# Substitutions in a minibinder designed against MLP-like protein 43

The target was MLP-like protein 43 from Fabaceae.

Target sequence (possibly a single domain): MARLQKVETNVHTKVSGEKFYDVFCNRTHLIANIFPEKIHSVEIHKGEWGTEGSIISWNYLHEGKTCECTEVVEGIERENNKVNFKVIEGDLLEHYKSFKFTLHVTPKEKGSIVHWVVQYEKQNDDIPDPYGMLQLVVEESQKIDAYLTKD

Starting binder sequence: SKEYEIELDGYSTIRVPAGAPERRVVVAQPKEGKKKKMSKKELEKLMKELTKELEEKLSEIDLDGLSVEIGFYVNEDGILLEVIIILTPQ

The predicted pose of the binder on its target:
């Protein structure tokens, strides 16, 4: 029985939701400059940044190892500050049959709430829930917020 | 299904999807100023206090058939990074 599971969290930001969403959706490559300690590169393989069906590749540090992840960008709803990143290749698929990041940014009077959902199917029951990957997108979000609110 | 919001002072808002038909894991992380290195003893005390507070708040809502587990994610430097609420259909 395949089990589709979710882990999810909210990140509170000082920056406006539109500016935060713009980085993740339209200018994703900036994240390697913003958070170089863990995000070593973000490169486009197909299409253009901020477009439905574009394919993006990440090289990142996870649990002391350099890892690779290739994603299809999908589900863009700019009016609702939504975008998904569906994993199609990389180290995550050694342990998960499917893996997808969902981003939804809700504007607030000051700042925003960034809602991350990780949806996944484990290869087997011994595979842990992806708390470390959730933490990685939380840290990315916090670094983006700090970057956009400096000076 | 009905969503409830739980507030933990100093942590991000927890949205609980009562009656979810599948296992859900909802994570709160510390807000700025709450991320700090702690001794093993300090961490155990904090986790116990958070567990008690969460159990009290969760007992006040109708989970509509979900059971609850509370977990924590601590990094190698002794910083509590995630408060984890695991919701499992009965």
């Amino acid at each position: 029985m395949a089990r589709l599971q979710k882990v999810e969290t909210n990140v509170h930001t000082k920056v406006s939701g539109e500016k935060f969403y713009d980085v993740f959706c339209n200018r994703t490559h900036l994240i390697a400059n913003i958070f170089p300690e863990k995000i070593h590169s973000v490169e486009i393989h197909k299409g253009e940044w901020g477009t439905e069906g574009s394919i993006i590749s990440w090289n990142y540090l996870h649990e002391g190892k350099t890892c690779e992840c290739t994603e299809v960008v999908e589900g863009i709803e700019r009016e609702n500050n939504k975008v998904n990143f569906k994993v199609i290749e990389g180290d995550l698929l050694e342990h998960y049959k499917s893996f997808k990041f969902t981003l939804h940014v809700t504007p607030k009077e000051k700042g925003s709430i960034v809602h991350w959902v990780v949806q996944y199917e484990k290869q087997n029951d011994d595979i842990p829930d992806p708390y470390g990957m959730l933490q990685l997108v939380v840290e990315e979000s916090q670094k983006i917020d700090a970057y956009l609110t400096k000076d | 299904s009905k969503e409830y919001e739980i507030e933990l002072d100093g942590y991000s808002t927890i949205r609980v999807p009562a009656g979810a038909p599948e296992r859900r894991v909802v994570v709160a992380q510390p807000k700025e100023g709450k991320k700090k290195k702690m001794s093993k003893k300090e961490l155990e005390k904090l986790m116990k206090e958070l567990t008690k507070e969460l159990e009290e708040k969760l007992s006040e809502i109708d989970l509509d058939g979900l059971s609850v587990e509370i977990g924590f994610y601590v990094n190698e430097d002794g910083i509590l990074l995630e408060v984890i609420i695991i919701l499992t259909p009965q």

All structures and binding outcomes are predictions derived from modeled interfaces, not measurements.

## 1. Gln29Ile/Lys31Thr/Ile84Tyr

Predicted binding was far weaker with Gln29Ile/Lys31Thr/Ile84Tyr than with the starting binder, which remained the baseline. The binder's loop residue Gln29 had hydrogen-bonded to target Thr9 and Asn10, bonds an isoleucine side chain cannot make. Binder Lys31 had rested against target His12, and strand residue Ile84 against target Tyr131. The variant could not be placed reliably, and no substitution could be singled out.

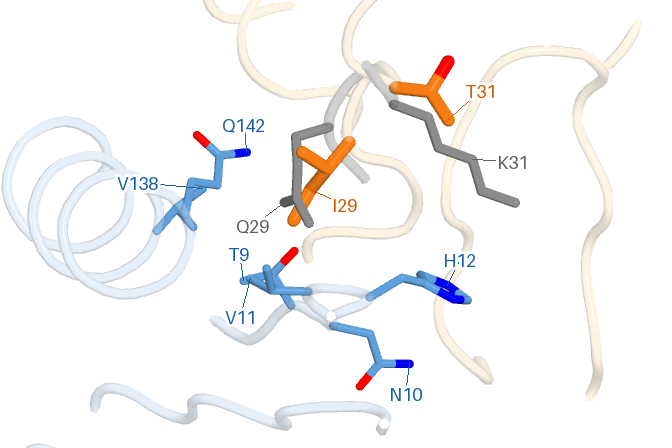
Gln29Ile and Lys31Thr overlaid on the baseline pose near target Thr9, Asn10, His12 and Val138, with old side chains gray, new ones orange and target residues blue. Throughout, dashed lines are the polar contacts of just the one model drawn; the text counts only contacts that most of the models share.

## 2. Lys35Gly

Lys35Gly was favored by the calculation and became the baseline. Removing this loop side chain eliminated a hydrogen bond to target Gln142, and binder Gln29 lost its bond to target Thr9. However, binder Glu22 gained packing and a salt bridge with target Lys6, while binder Arg23 bonded to target Gln5. Glycine's flexibility may have let the binder settle differently along the target strand.

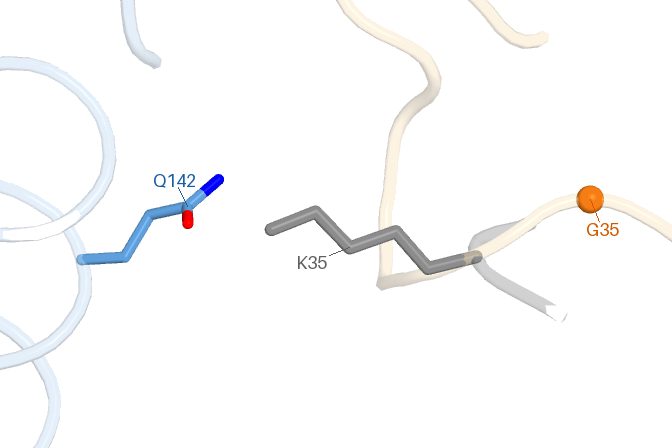
Lys35Gly beside target Gln142.

## 3. Lys31His

Lys31His was predicted to weaken binding and was not kept. The histidine packed against target His12, which the loop lysine now only grazed, and binder Gln29 regained its bond to target Thr9. Elsewhere, binder Arg15 lost its hold on target His115, and binder Glu22 its packing against target Lys6. These losses may have outweighed the local gain.

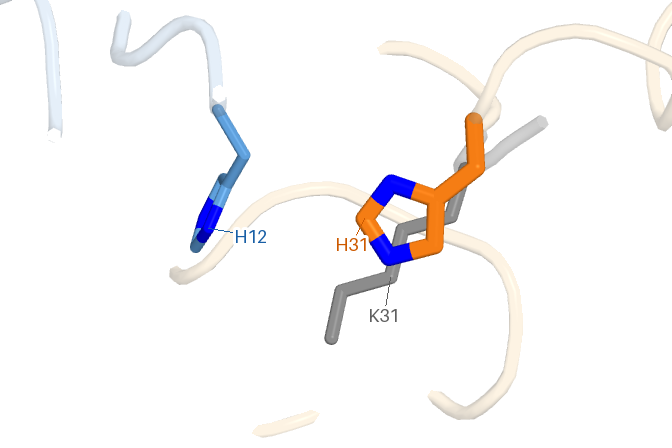
Lys31His beside target His12.

## 4. Glu22Asp

The predicted effect of Glu22Asp was strongly negative, leaving the baseline unchanged. The loop glutamate had packed and paired with target Lys6, whereas aspartate, equally charged but one carbon shorter, made no persistent contact here. Binder Arg15 and Arg23 also lost interactions with target His115 and Gln5, respectively, despite gains at binder Gln29 and Leu81. The cost may therefore have reflected a wider shift as well as reduced reach.

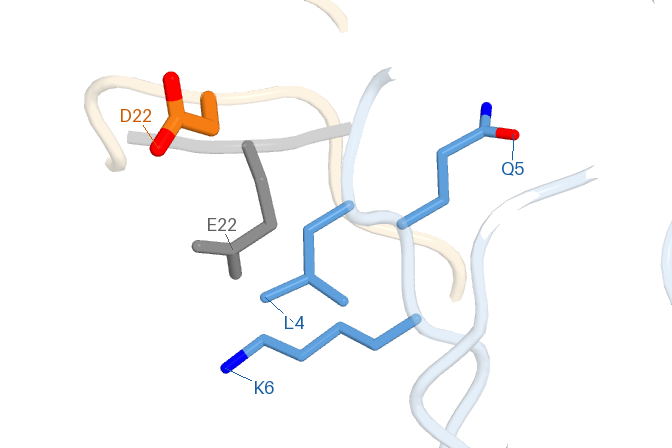
Glu22Asp near target Leu4, Gln5 and Lys6.

## 5. Arg15Tyr/Arg24His/Val27His

The calculation strongly disfavored Arg15Tyr/Arg24His/Val27His, and the design was dropped. Among these binder strand residues, Arg15 had bonded to target His115 and Arg24 had formed a salt bridge with target Glu8. Val27 had made backbone hydrogen bonds to target Glu8 and Thr9 while packing against target Tyr131 and Leu134. A larger, polar histidine might fit that hydrophobic site poorly, but no dependable pose emerged and the effects were inseparable.

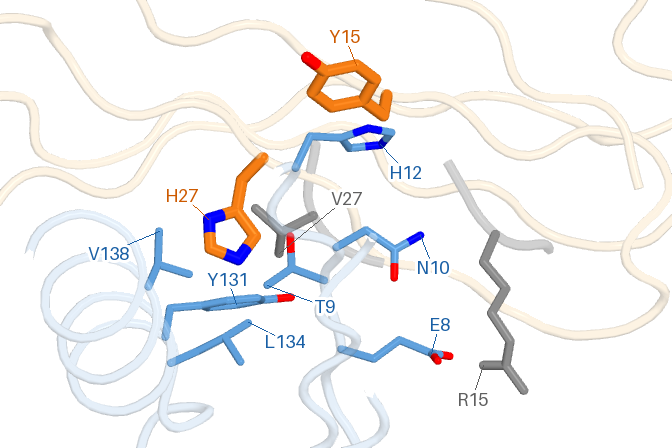
Val27His and Arg15Tyr with target Glu8, Thr9, Asn10, His12, Tyr131 and Leu134.

## 6. Thr13Ile/Glu22Leu/Val26Leu

With Thr13Ile/Glu22Leu/Val26Leu, predicted binding was much weaker, so the baseline stood. The substitutions removed the hydroxyl of binder Thr13, a loop residue bonded to target Asn10 and His12, and the charge that paired binder Glu22 with target Lys6. They also enlarged binder Val26, a strand residue lying against target Glu8. Losing polar partners was a plausible cause, although the complex was too uncertain to confirm it.

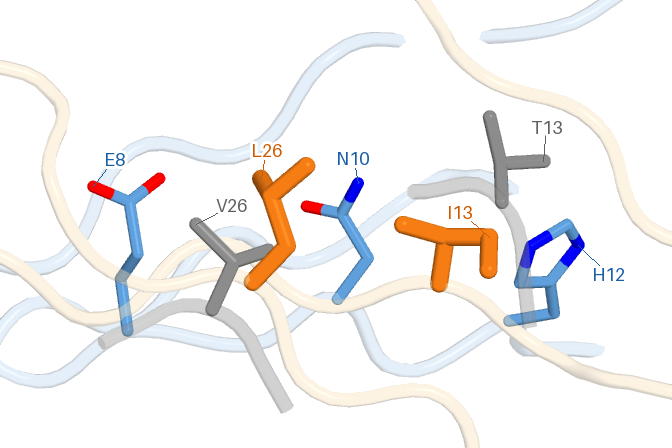
Thr13Ile and Val26Leu superimposed on the baseline pose near target Glu8, Asn10 and His12.

## 7. Pro17Asn

Pro17Asn was predicted to weaken binding sharply and was discarded. This strand proline had only brushed target Glu8, and asparagine made no lasting contact, while binder Gln29 recovered its bond to target Thr9. The contacts did not explain the outcome; proline's rigid ring may have helped maintain the binder's shape.

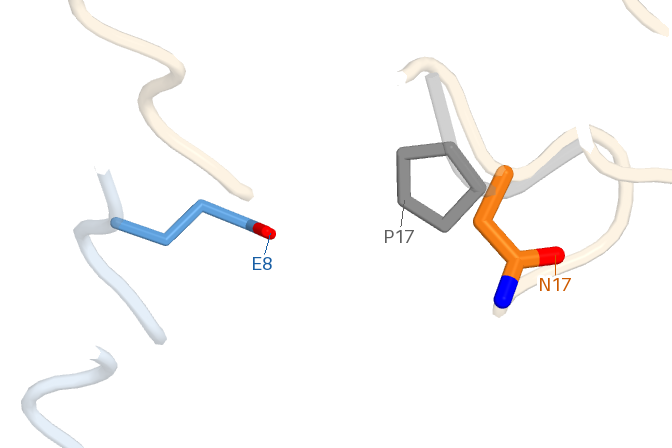
Pro17Asn near target Glu8.

## 8. Glu22Lys

Glu22Lys had a large negative predicted effect and was not adopted. It put a positive charge in the binder loop where glutamate had formed a salt bridge with target Lys6. Repulsion was a reasonable inference, particularly with binder Arg24 already near that lysine, but the variant's position on the target was unresolved.

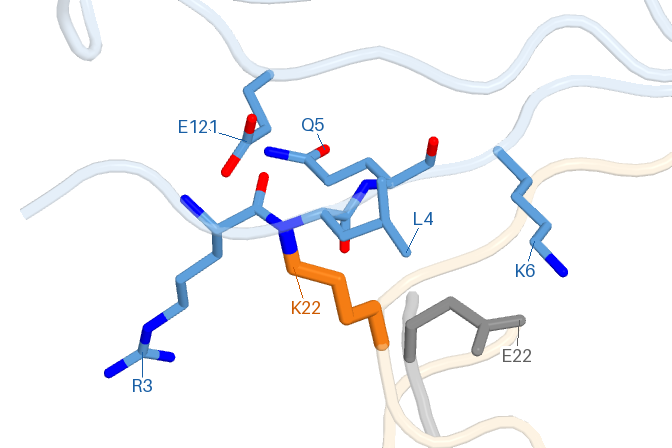
Glu22Lys overlaid on the baseline pose near target Arg3, Lys6 and Glu121.

## 9. Glu82Met

Predicted binding was stronger with Glu82Met, which was carried into the baseline. The strand glutamate had scarcely reached target Gln135, whereas methionine packed against Tyr131, Leu134 and Gln135 of the target helix. A flexible, nonpolar chain probably suited this surface better than a carboxylate. Binder Tyr73 also gained contact with target Tyr131, and binder Val27 and Gln29 with target Thr9, although binder Ser12, Thr13 and Arg15 lost hydrogen bonds.

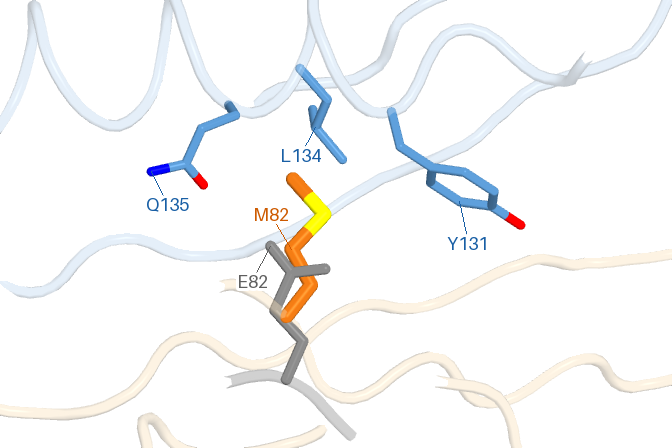
Glu82Met with target Tyr131, Leu134 and Gln135.

## 10. Thr13Ser/Glu32Asp/Tyr73Arg

Thr13Ser/Glu32Asp/Tyr73Arg was predicted to strengthen binding, and all three substitutions joined the baseline. Binder Ser13 hydrogen-bonded to target Asn10 and His12, which threonine had by then only skimmed, and binder Ser12 recovered its bond to the target Asn10 backbone. Binder loop position 32 had no stable contact before or after. Binder strand residue Arg73 retained tyrosine's packing against target Tyr131, but not against Gly132 or Gln135. The restored hydrogen bonds may have driven the gain, though no substitution was tested alone.

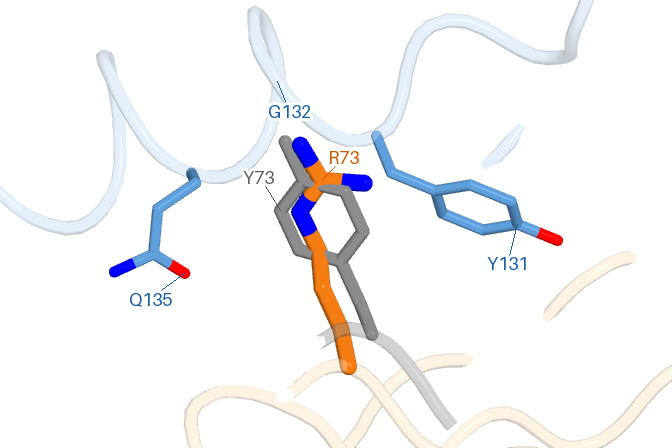
Tyr73Arg with target Tyr131, Gly132 and Gln135.

## 11. Ser13Ile/Val27Asp/Ala28Ile

Ser13Ile/Val27Asp/Ala28Ile was heavily disfavored by the calculation and was set aside. The binder adopted a different pose, in which none of these positions maintained target contact. Isoleucine lacked the hydroxyl of binder Ser13, aspartate introduced charge where binder Val27 had met target Tyr131 and Leu134, and binder Ala28, beside target Thr9, became bulkier. Any of these could have disrupted the original arrangement.

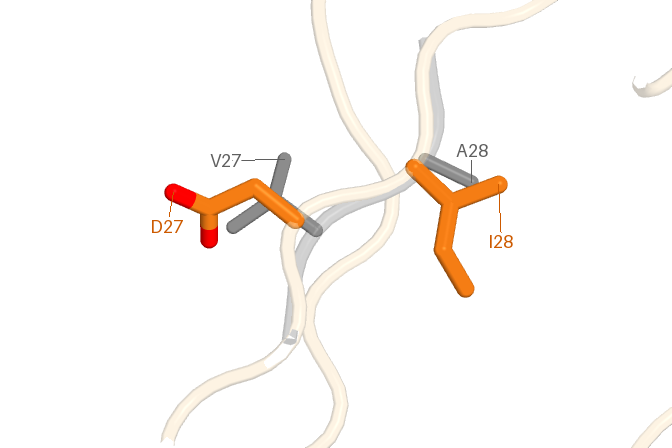
Val27Asp and Ala28Ile with the previous binder superimposed on the new pose, where no target residue is close enough to draw.

## 12. Tyr11Phe

Tyr11Phe left predicted binding essentially unchanged, and the baseline kept tyrosine. Neither residue at this binder loop position consistently touched the target, suggesting that the hydroxyl contributed little to the interface.

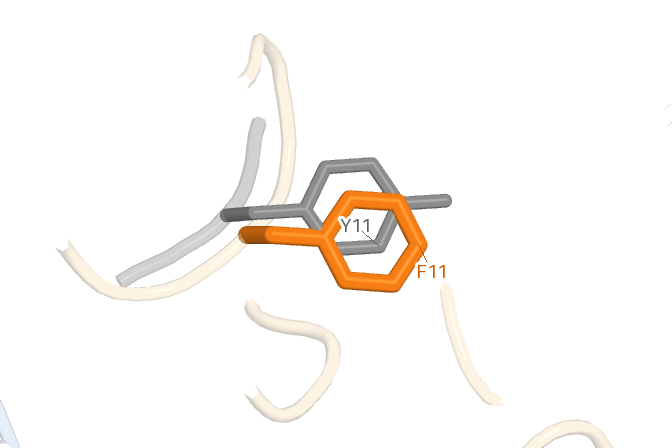
Tyr11Phe, with no target residue close enough to draw.

## 13. Ser12Val

For Ser12Val, the predicted effect was negative, and serine was retained. Valine packed against target Asn10 and His12 but could not reproduce serine's hydrogen bond to the Asn10 backbone. Neighboring binder Ser13 also lost its bonds to both residues. Nonpolar contact thus appeared to be a poor replacement for hydrogen bonding in this loop.

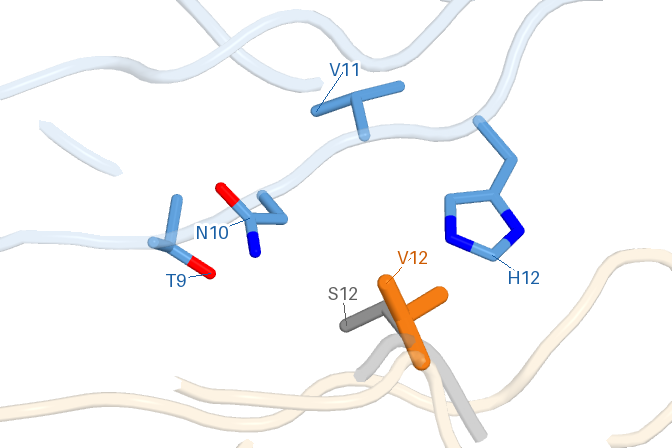
Ser12Val beside target Thr9, Asn10, Val11 and His12.

## 14. Ala28Asn

Ala28Asn gave far weaker predicted binding and did not replace the baseline. Like alanine, asparagine made only marginal contact with target Thr9 from this strand position. However, binder Ser12 and Ser13 lost hydrogen bonds to target Asn10, and Ser13 its backbone bond to target His12. The larger side chain may have disturbed the placement of their loop.

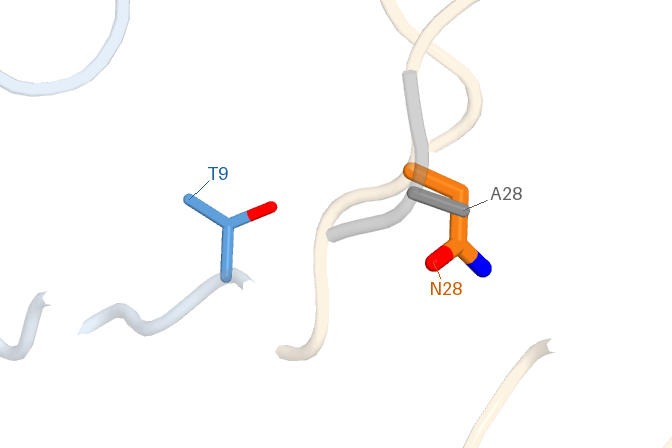
Ala28Asn near target Thr9.

## 15. Glu22Asp/Val25Thr/Met82Ile

The calculation strongly disfavored Glu22Asp/Val25Thr/Met82Ile, so the baseline was retained. This time binder Asp22 formed a salt bridge with target Lys6, which glutamate now hardly touched, showing that aspartate could reach it. Binder strand residue Thr25 preserved valine's packing against target Val7 and Tyr131 and added a backbone bond to target Lys6. However, binder Ile82 lost nearly all of methionine's helix contacts, and binder Arg23 lost its salt bridge with target Asp129. Those losses, or a hydroxyl in nonpolar surroundings at position 25, may have been responsible.

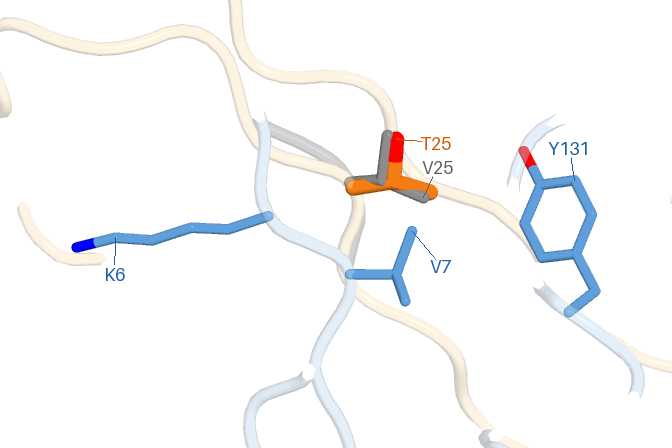
Val25Thr with target Lys6, Val7 and Tyr131.

## Final design and target preferences

Design 10 was the best overall, carrying Thr13Ser/Glu32Asp/Lys35Gly/Tyr73Arg/Glu82Met. Its interface was modeled with confidence, and its predicted binding was far stronger than that of the starting binder.

Final binder sequence: SKEYEIELDGYSSIRVPAGAPERRVVVAQPKDGKGKKMSKKELEKLMKELTKELEEKLSEIDLDGLSVEIGFRVNEDGILLMVIIILTPQ

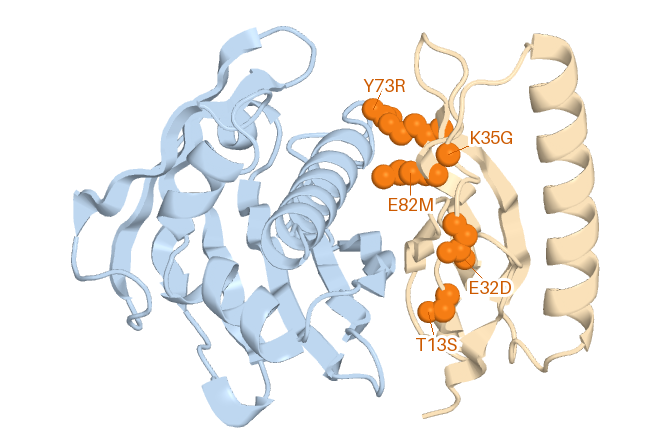
The final complex, with the target pale blue, the binder pale orange and side chains differing from the start as orange spheres.

The predictions favored a binder that paired with the target's strand around Glu8 while covering the nearby helix. Binder Val25 and Val27 did both, combining backbone hydrogen bonds with nonpolar packing against target Val7, Tyr131 and Leu134. A long, flexible hydrophobic side chain suited binder position 82, with binder Arg73, Leu81 and Ile84 adding helix contacts.

Around this core, the favored design placed small hydroxyl-bearing residues at binder positions 12 and 13 against target Asn10 and His12, and binder Gln29 against target Thr9 and Asn10. Binder Arg23 and Arg24 paired with target Asp129 and Glu8, respectively. Glutamate was preferred at binder position 22, and glycine over lysine at 35.

The calculations argued against valine at binder position 12, histidine at 31, aspartate or lysine at 22, and asparagine in place of Pro17 or Ala28, despite the minimal target contact of those two residues. Polar replacements for binder Val25 or Val27 and isoleucine at 13 or 82 were disfavored only in combinations, so their individual costs remained uncertain.